# Fitting a nanobody to the loops of a bacterial cupin

The site on this bacterial Cupin 2 domain-containing protein poses a mixed chemical problem. It consists largely of loops, where aromatic rings and prolines lie beside acidic side chains and exposed backbone. A binder has to cover the nonpolar surfaces while offering hydrogen bonds to the polar groups it takes out of water.

Target sequence: MDSLPTRVTHLLADLPLRADDEIVSVLVSEPGLRVERIVSTGQASPPGFYYDQPDTEWVAVLTGAADLRFADEAEARRLVAGDAVLIAPHRRHRVEWTDSPTVWLAIHFGSQVGATDPASRDRD

Starting nanobody (VHH): EVQLVESGGGLVQPGRSLTLSCAASGFPGKIKFMGWYRQAPGKQRELVAAILGGQIQYADSVKGRFTISRDNAKNSIYLQMNSLRPEDTALYYCAASENVFSPVYWGQGTQVTVSS

Modelled complex:
Amino acid sequence: MDSLPTRVTHLLADLPLRADDEIVSVLVSEPGLRVERIVSTGQASPPGFYYDQPDTEWVAVLTGAADLRFADEAEARRLVAGDAVLIAPHRRHRVEWTDSPTVWLAIHFGSQVGATDPASRDRD
Amino acid sequence: EVQLVESGGGLVQPGRSLTLSCAASGFPGKIKFMGWYRQAPGKQRELVAAILGGQIQYADSVKGRFTISRDNAKNSIYLQMNSLRPEDTALYYCAASENVFSPVYWGQGTQVTVSS
């Protein structure tokens, strides 16, 4: 069996006090599957802009808090550490607020994962 | 030093067309988000159309009538506004952001007035 060396990743390590942008680390990247660690420090989506992505996303808040707004709901949902949500393909959503710091674990899956991802967060 | 310069506004009759342009300069890096917002008198600023990467979003009220496009070589975006209606009357603002969740920069706006 060919396997990579075991690497233990601590998802809550090295949290910045403040960053201009979200910090995105790709932990797993396979055809049809992408796992990301995302650190937010108060960022929010552009006003009125909703992401519309072709993949399914399961996202959990590991620490901190955030307001996640679905276009088909009247109000944002406050997510706190330990909360997770499954976002169906093409379900329009935006992040209205994040605590500083907030750490998310995001899992994207489906046939479109690995193509150009116009709505994905970018570490750069 | 960041600048967003809108142009192309004016007075037009209902049913006619206009093209708005916005040129961005002074950004140190790539611009991932660009869009058009508008503000009618007494109303809040609203998103009209935006591009983030390959995703394009339109306000429901303009779908099928307006088309946003982008020229990355010129750091410019355009808004083709067809079948204009009096309710499209507003000050139209260009908006841009370098990265997802970066601060949004705004132009000074270009006035579009649709009246017979």

Residues are numbered sequentially along each chain, not by an antibody scheme. Every structure and binding outcome here is predicted, and none is measured.

At the start, binder F33, L47, A50 and L52 surround target F49, while binder Q55 and Q57 hydrogen-bond to the nearby backbone. CDR3, the third binding loop, reaches target D21, E22 and V95. Each candidate is made from the best design so far, called the working design, and compared with it.

## V100R

Changing V to R at position 100 improves predicted binding. This CDR3 valine only grazes target Y51. Arginine lies against that ring, hydrogen-bonds to Y51 through its backbone and also bonds to target H93. A long side chain with a polar tip seems to suit the spot, even though binder F101 loses contact with target Q43. This candidate becomes the working design.

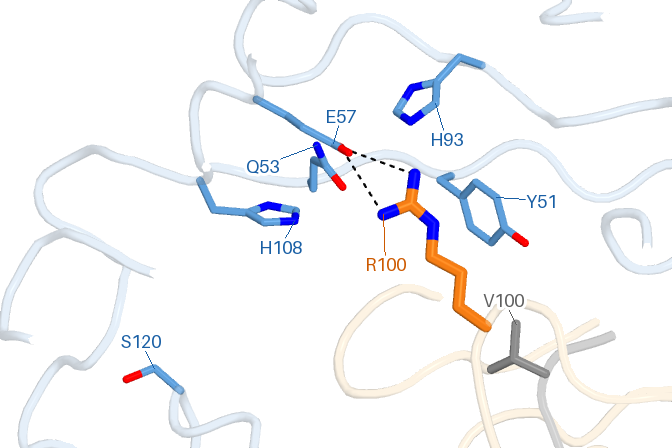
V to R at position 100 near target Y51 and H93, with the old side chain gray, the new one orange and target residues blue. Throughout, dashed lines are the polar contacts of just the one model drawn; the description keeps to bonds found in a majority of the models.

## F33Y, R100P and V104T

Given F to Y at position 33, R to P at 100 and V to T at 104, predicted binding drops. The binder shifts, although its Y33 in CDR1 still meets target P46 and F49. Threonine gives up valine's contact with target P46. Proline touches target Y51 but has no hydrogen-bond donor, and the lost bonds to Y51 and H93 are a plausible part of the cost.

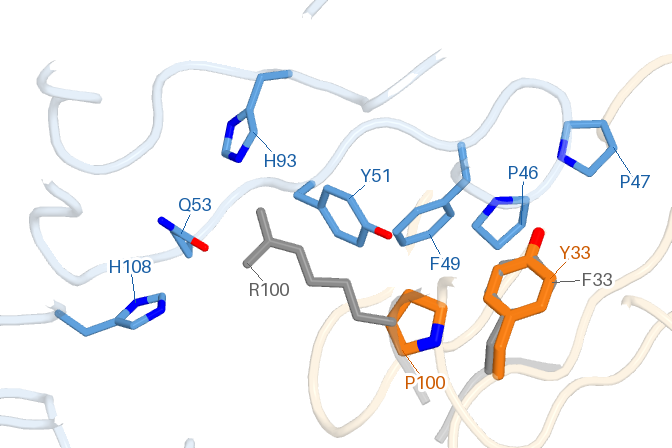
R to P at position 100 and F to Y at 33, with target P46, F49, Y51 and H93.

## F33P, A50D, F101Y and S102T

Once F to P at position 33, A to D at 50, F to Y at 101 and S to T at 102 are introduced, the modelled interaction weakens sharply. No reliable placement emerges, so the new contacts are unknown. Binder F33 and A50 both adjoin target F49 in the working design, and removing a ring while adding a charge may spoil that nonpolar patch.

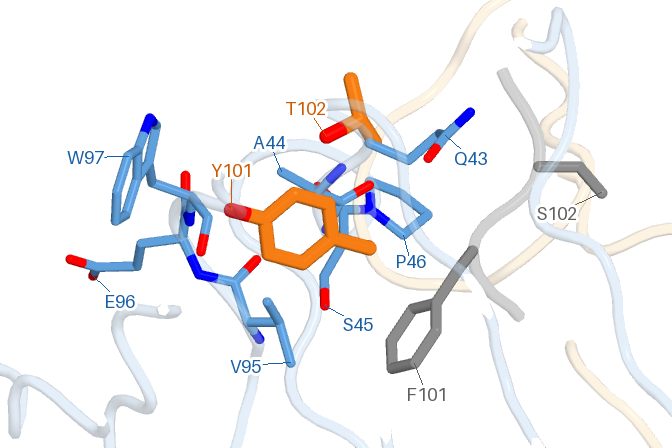
F to Y at position 101 and S to T at 102, laid onto the earlier pose near target Q43, A44 and V95.

## F101L

Changing F to L at position 101 does essentially nothing to predicted binding. Leucine keeps the contacts with target E22, Y51 and V95, and trades I38 for A44 and S45. An aromatic ring appears dispensable at this CDR3 position. The working design retains phenylalanine.

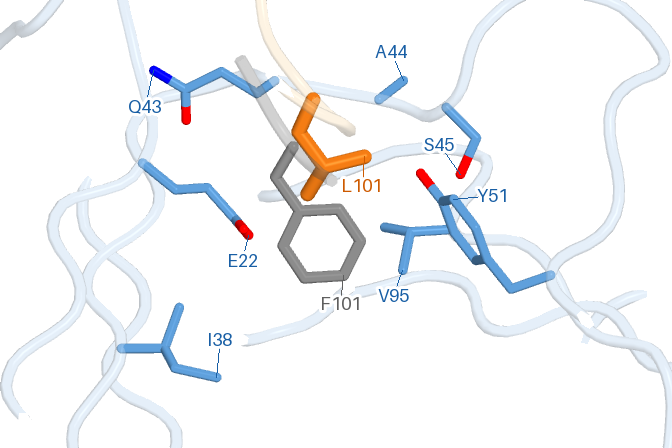
F to L at position 101, among target E22, I38, Y51 and V95.

## L52Y, F101L and S102G

With L to Y at position 52, F to L at 101 and S to G at 102, predicted binding rises greatly. In CDR2, tyrosine covers target F49 and Y51, as the old leucine does. Binder L101 trades target I38 for Q43, A44 and S45. Where serine only brushes target D21, glycine makes a backbone-to-backbone hydrogen bond with target A44, and binder R100 gains a salt bridge to target E22.

Glycine's flexibility may help CDR3 settle. Leucine alone is neutral, so the gain presumably needs one or both of the other substitutions. All three are carried forward.

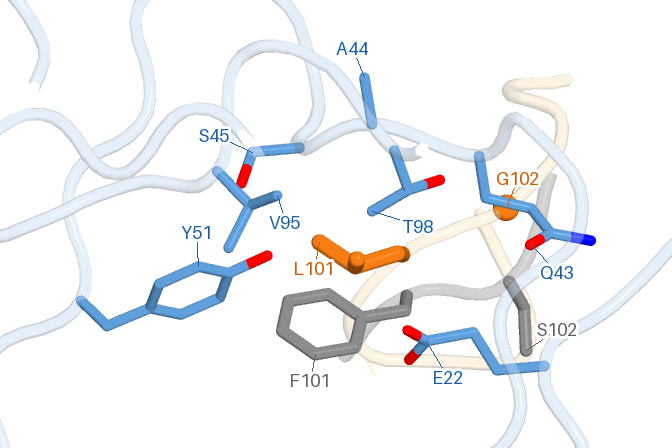
F to L at position 101 and S to G at 102, with target E22, Q43, A44 and S45.

## F33L, Q57K and L101I

After F to L at position 33, Q to K at 57 and L to I at 101, the computed interaction is far weaker, with no dependable pose. Binder Q57 normally bonds to the backbone of target G48 and Y50. Its amide can both donate and accept hydrogen bonds, whereas lysine's tip only donates. The reshaped hydrophobic side chains could matter just as much.

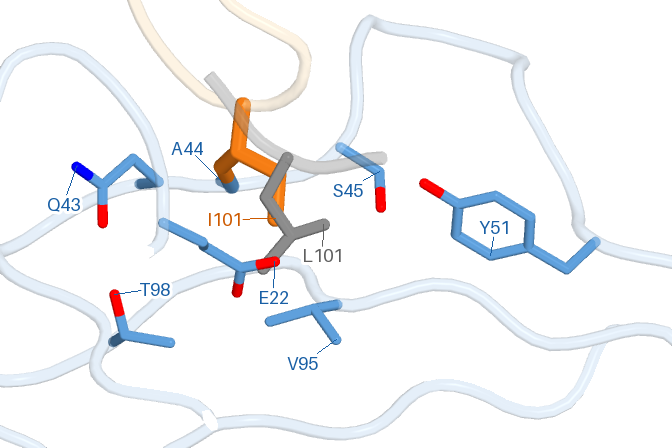
L to I at position 101, near target E22, A44 and V95.

## F33S

On its own, F to S at position 33 greatly reduces predicted binding. Phenylalanine rests against target P46 and F49, while serine holds no lasting contact. This candidate isolates the position, and suggests that the target's proline and aromatic ring need a broad nonpolar partner.

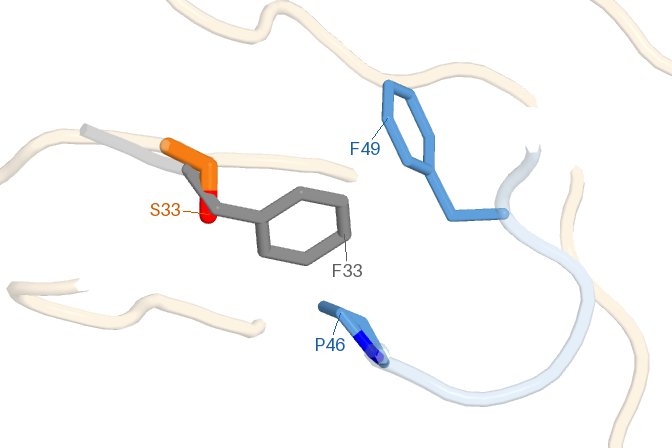
F to S at position 33, beside target P46 and F49.

## Y52F, G54E, E98T and N99A

Given Y to F at position 52, G to E at 54, E to T at 98 and N to A at 99, predicted binding rises. Binder E98 puts a negative charge near target D21, and threonine replaces that likely repulsion with a hydrogen bond. This is an attractive explanation, though it is not tested alone. Binder F52 and A99 keep their predecessors' contacts, and E54 skims target T116 and P118.

CDR3 also adjusts. Its L101 gains a backbone-to-backbone bond with target E22 and leaves target Y51, while the R100 salt bridge and the G102 bond to target A44 disappear. All four substitutions enter the working design.

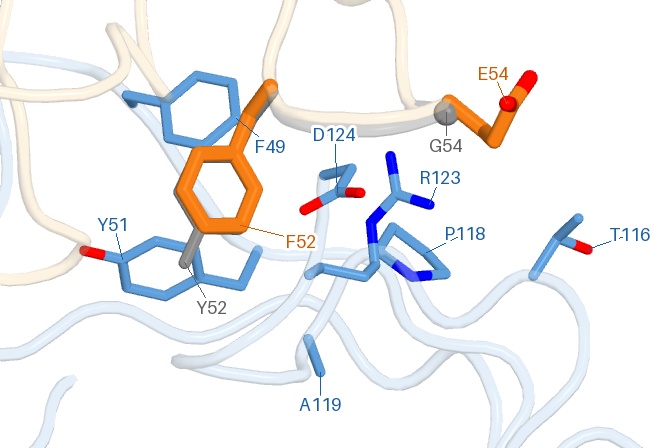
Y to F at position 52 and G to E at 54, with target F49, Y51, T116 and P118.

## Q55F, R100M and G102Y

Once Q to F at position 55, R to M at 100 and G to Y at 102 are introduced, the modelled interaction weakens severely, and the binder has no convincing placement. Phenylalanine cannot reproduce glutamine's bonds to the backbone of target Y50 and D52. Methionine lacks the tip with which arginine now bonds to target Q53 and H93. Either loss, or the bulk at 102, could contribute.

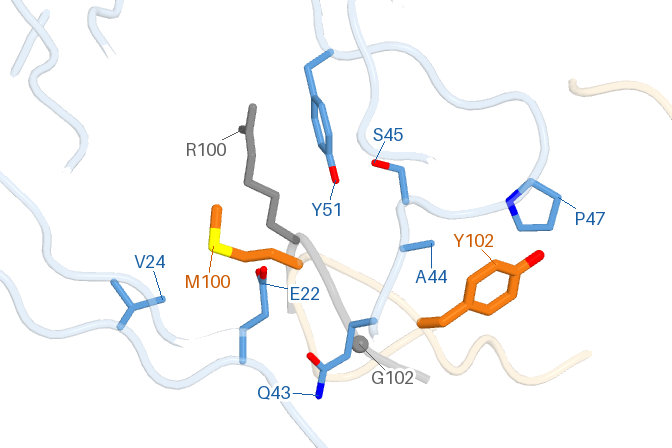
R to M at position 100 and G to Y at 102, near target E22, A44 and Y51.

## F33I, R100L, G102F and P103G

The effect of F to I at position 33, R to L at 100, G to F at 102 and P to G at 103 is a large fall in predicted binding. In a shifted pose, binder F102 finds target E22, Q43, A44, V95 and W104. However, position 33 loses target P46, position 100 loses target Q53 and H93, and binder T98 and A99 release target D21. The new nonpolar contact apparently cannot repay these losses.

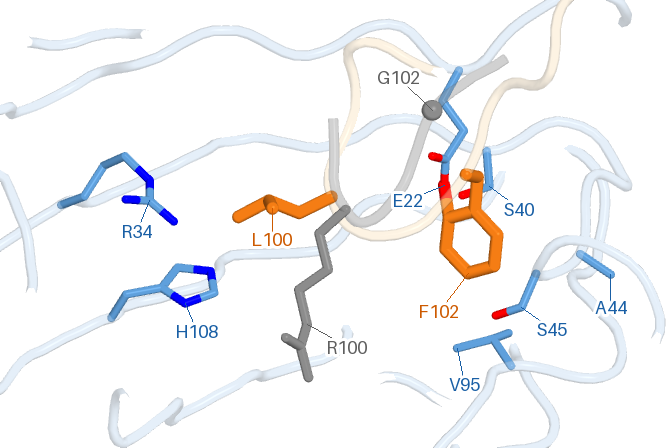
R to L at position 100 and G to F at 102 near target E22, A44 and V95, with the old binder laid onto the new pose.

## G53E, T98Y and R100K

With G to E at position 53, T to Y at 98 and R to K at 100, predicted binding drops steeply. Glutamate finds no stable partner, and tyrosine still bonds to target D21. Lysine keeps the positive charge and the contacts with target Y51, but loses the bonds to target Q53 and H93. This hints that arginine's flat, branched tip matters beyond its charge, although the other substitutions may share the blame.

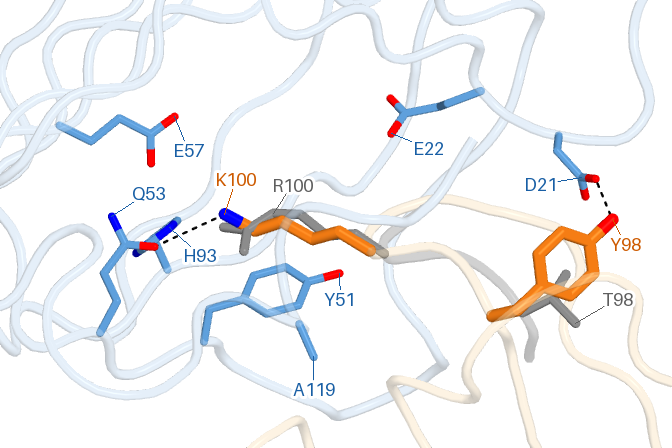
R to K at position 100 and T to Y at 98, with target D21, Y51, Q53 and H93.

## A99I

Once A to I at position 99 is introduced, the computed interaction weakens greatly. Isoleucine touches target E22 as well as alanine's partner D21, and binder L101 regains target Y51, but binder T98 loses its hydrogen bond to D21. A bulky nonpolar group may crowd these acidic residues or shield them from water. More contact need not mean a better fit.

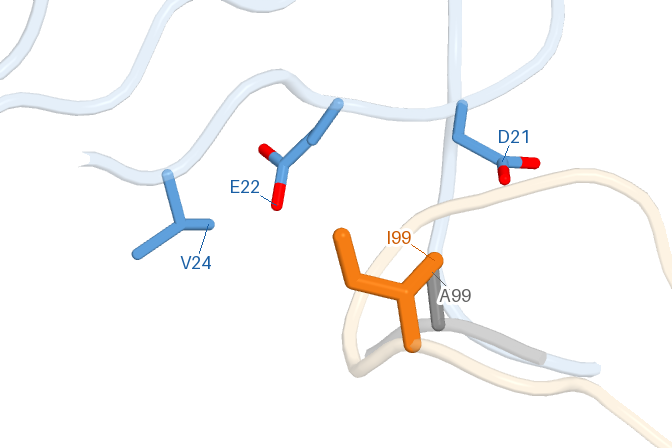
A to I at position 99, beside target D21, E22 and V24.

## G53D

Changing G to D at position 53 leaves predicted binding about the same. This CDR2 glycine has no steady partner, and aspartate only just reaches target P118, probably too peripheral a contact to matter. The working design keeps glycine.

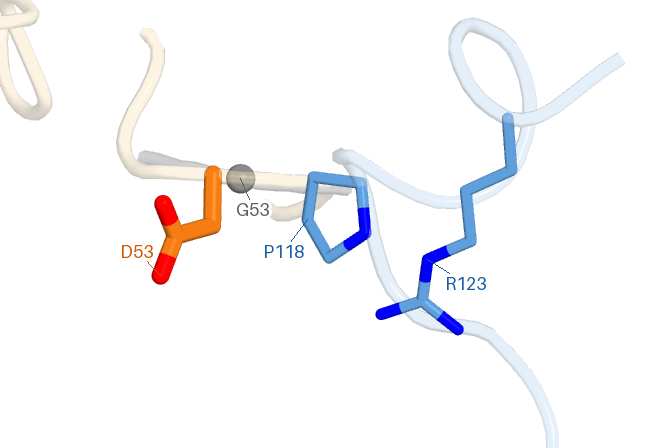
G to D at position 53, near target P118 and R123.

## K32Y, Q57L, R100I and G102L

Given K to Y at position 32, Q to L at 57, R to I at 100 and G to L at 102, predicted binding falls a long way, and the pose is unresolved. Binder K32 has only a glancing contact with target R121 to lose. Likelier costs are the side-chain hydrogen bonds of binder Q57 and R100, which hydrocarbons cannot make.

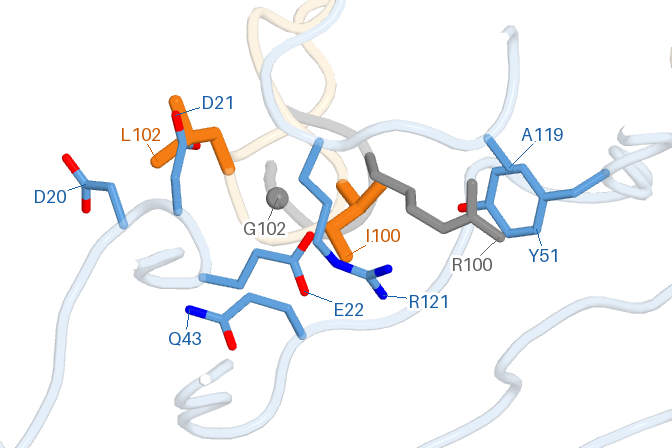
R to I at position 100 and G to L at 102, laid onto the earlier pose near target D21, E22 and Y51.

## F33A, Q55N and G102I

After F to A at position 33, Q to N at 55 and G to I at 102, the modelled interaction is much weaker. Without a trustworthy pose, only the old contacts offer clues. Alanine removes the ring facing target P46 and F49, and asparagine may be too short to reach the backbone of target Y50 and D52.

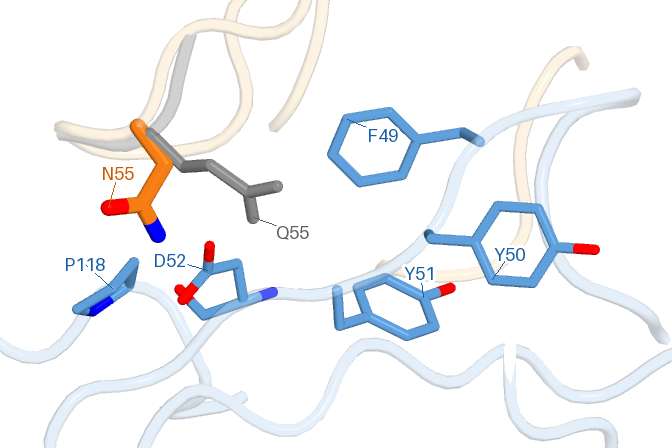
Q to N at position 55, laid onto the earlier pose beside target F49, Y50, Y51 and D52.

## F33V, E54W, R100F and G102F

Together, F to V at position 33, E to W at 54, R to F at 100 and G to F at 102 strongly reduce predicted binding. No credible complex emerges. Less cover for target P46 and F49 and the removal of arginine's polar tip are both plausible causes, but they cannot be separated.

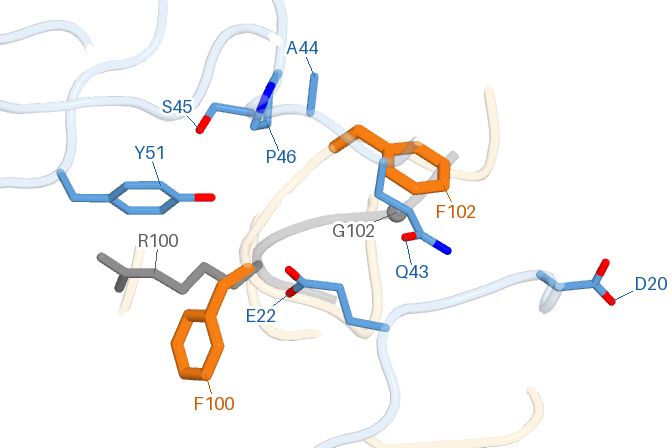
R to F at position 100 and G to F at 102, near target E22, Q43 and Y51.

## F52H, T98V and L101F

With F to H at position 52, T to V at 98 and L to F at 101, predicted binding drops sharply. Histidine still meets target F49 and Y51, though with a more polar ring, and phenylalanine makes broad contact around target E22, A44 and V95. Valine resembles threonine in shape but lacks its hydroxyl, so the lost bond to target D21 is a reasonable suspect. The working design is unchanged.

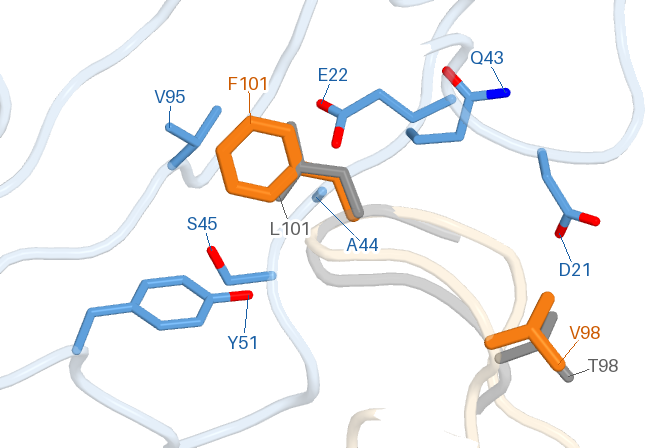
L to F at position 101 and T to V at 98, with target D21, E22, A44 and V95.

## The resulting design and what the target asks for

The best design overall carries F52, E54, T98, A99, R100, L101 and G102 in place of the starting residues. It is predicted to bind far better than the start, with a confidently modelled interface.

Final sequence: EVQLVESGGGLVQPGRSLTLSCAASGFPGKIKFMGWYRQAPGKQRELVAAIFGEQIQYADSVKGRFTISRDNAKNSIYLQMNSLRPEDTALYYCAASTARLGPVYWGQGTQVTVSS

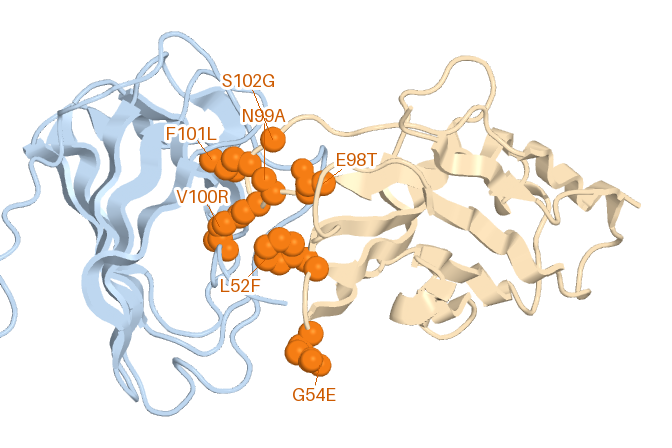
The whole final complex, with the target pale blue, the binder pale orange and side chains that differ from the start as orange spheres.

The predictions favor a nonpolar cradle around target P46, F49 and Y51. The ring of binder F33 has the most direct support, and is joined by L47, A50 and phenylalanine or tyrosine at 52. Alongside, binder Y37, Q55 and Q57 hydrogen-bond to the target's loop backbone. Both glutamines look worth keeping, although neither is changed alone.

In CDR3, they favor arginine at 100 to reach target Y51, Q53 and H93, and a hydrophobic residue such as leucine at 101 against target V95. Near target D21, the favored combination is an uncharged hydrogen-bond donor, threonine, at 98 with small residues at 99 and 102. Binder positions 53 and 54 lie at the rim and appear able to accept an acidic side chain.

The predictions argue against shrinking binder F33, replacing R100 or putting a bulky hydrophobic residue at 99. With less certainty, they also disfavor bulk at 102, a negative charge beside target D21 or F49, and trading hydrogen bonds for extra nonpolar surface.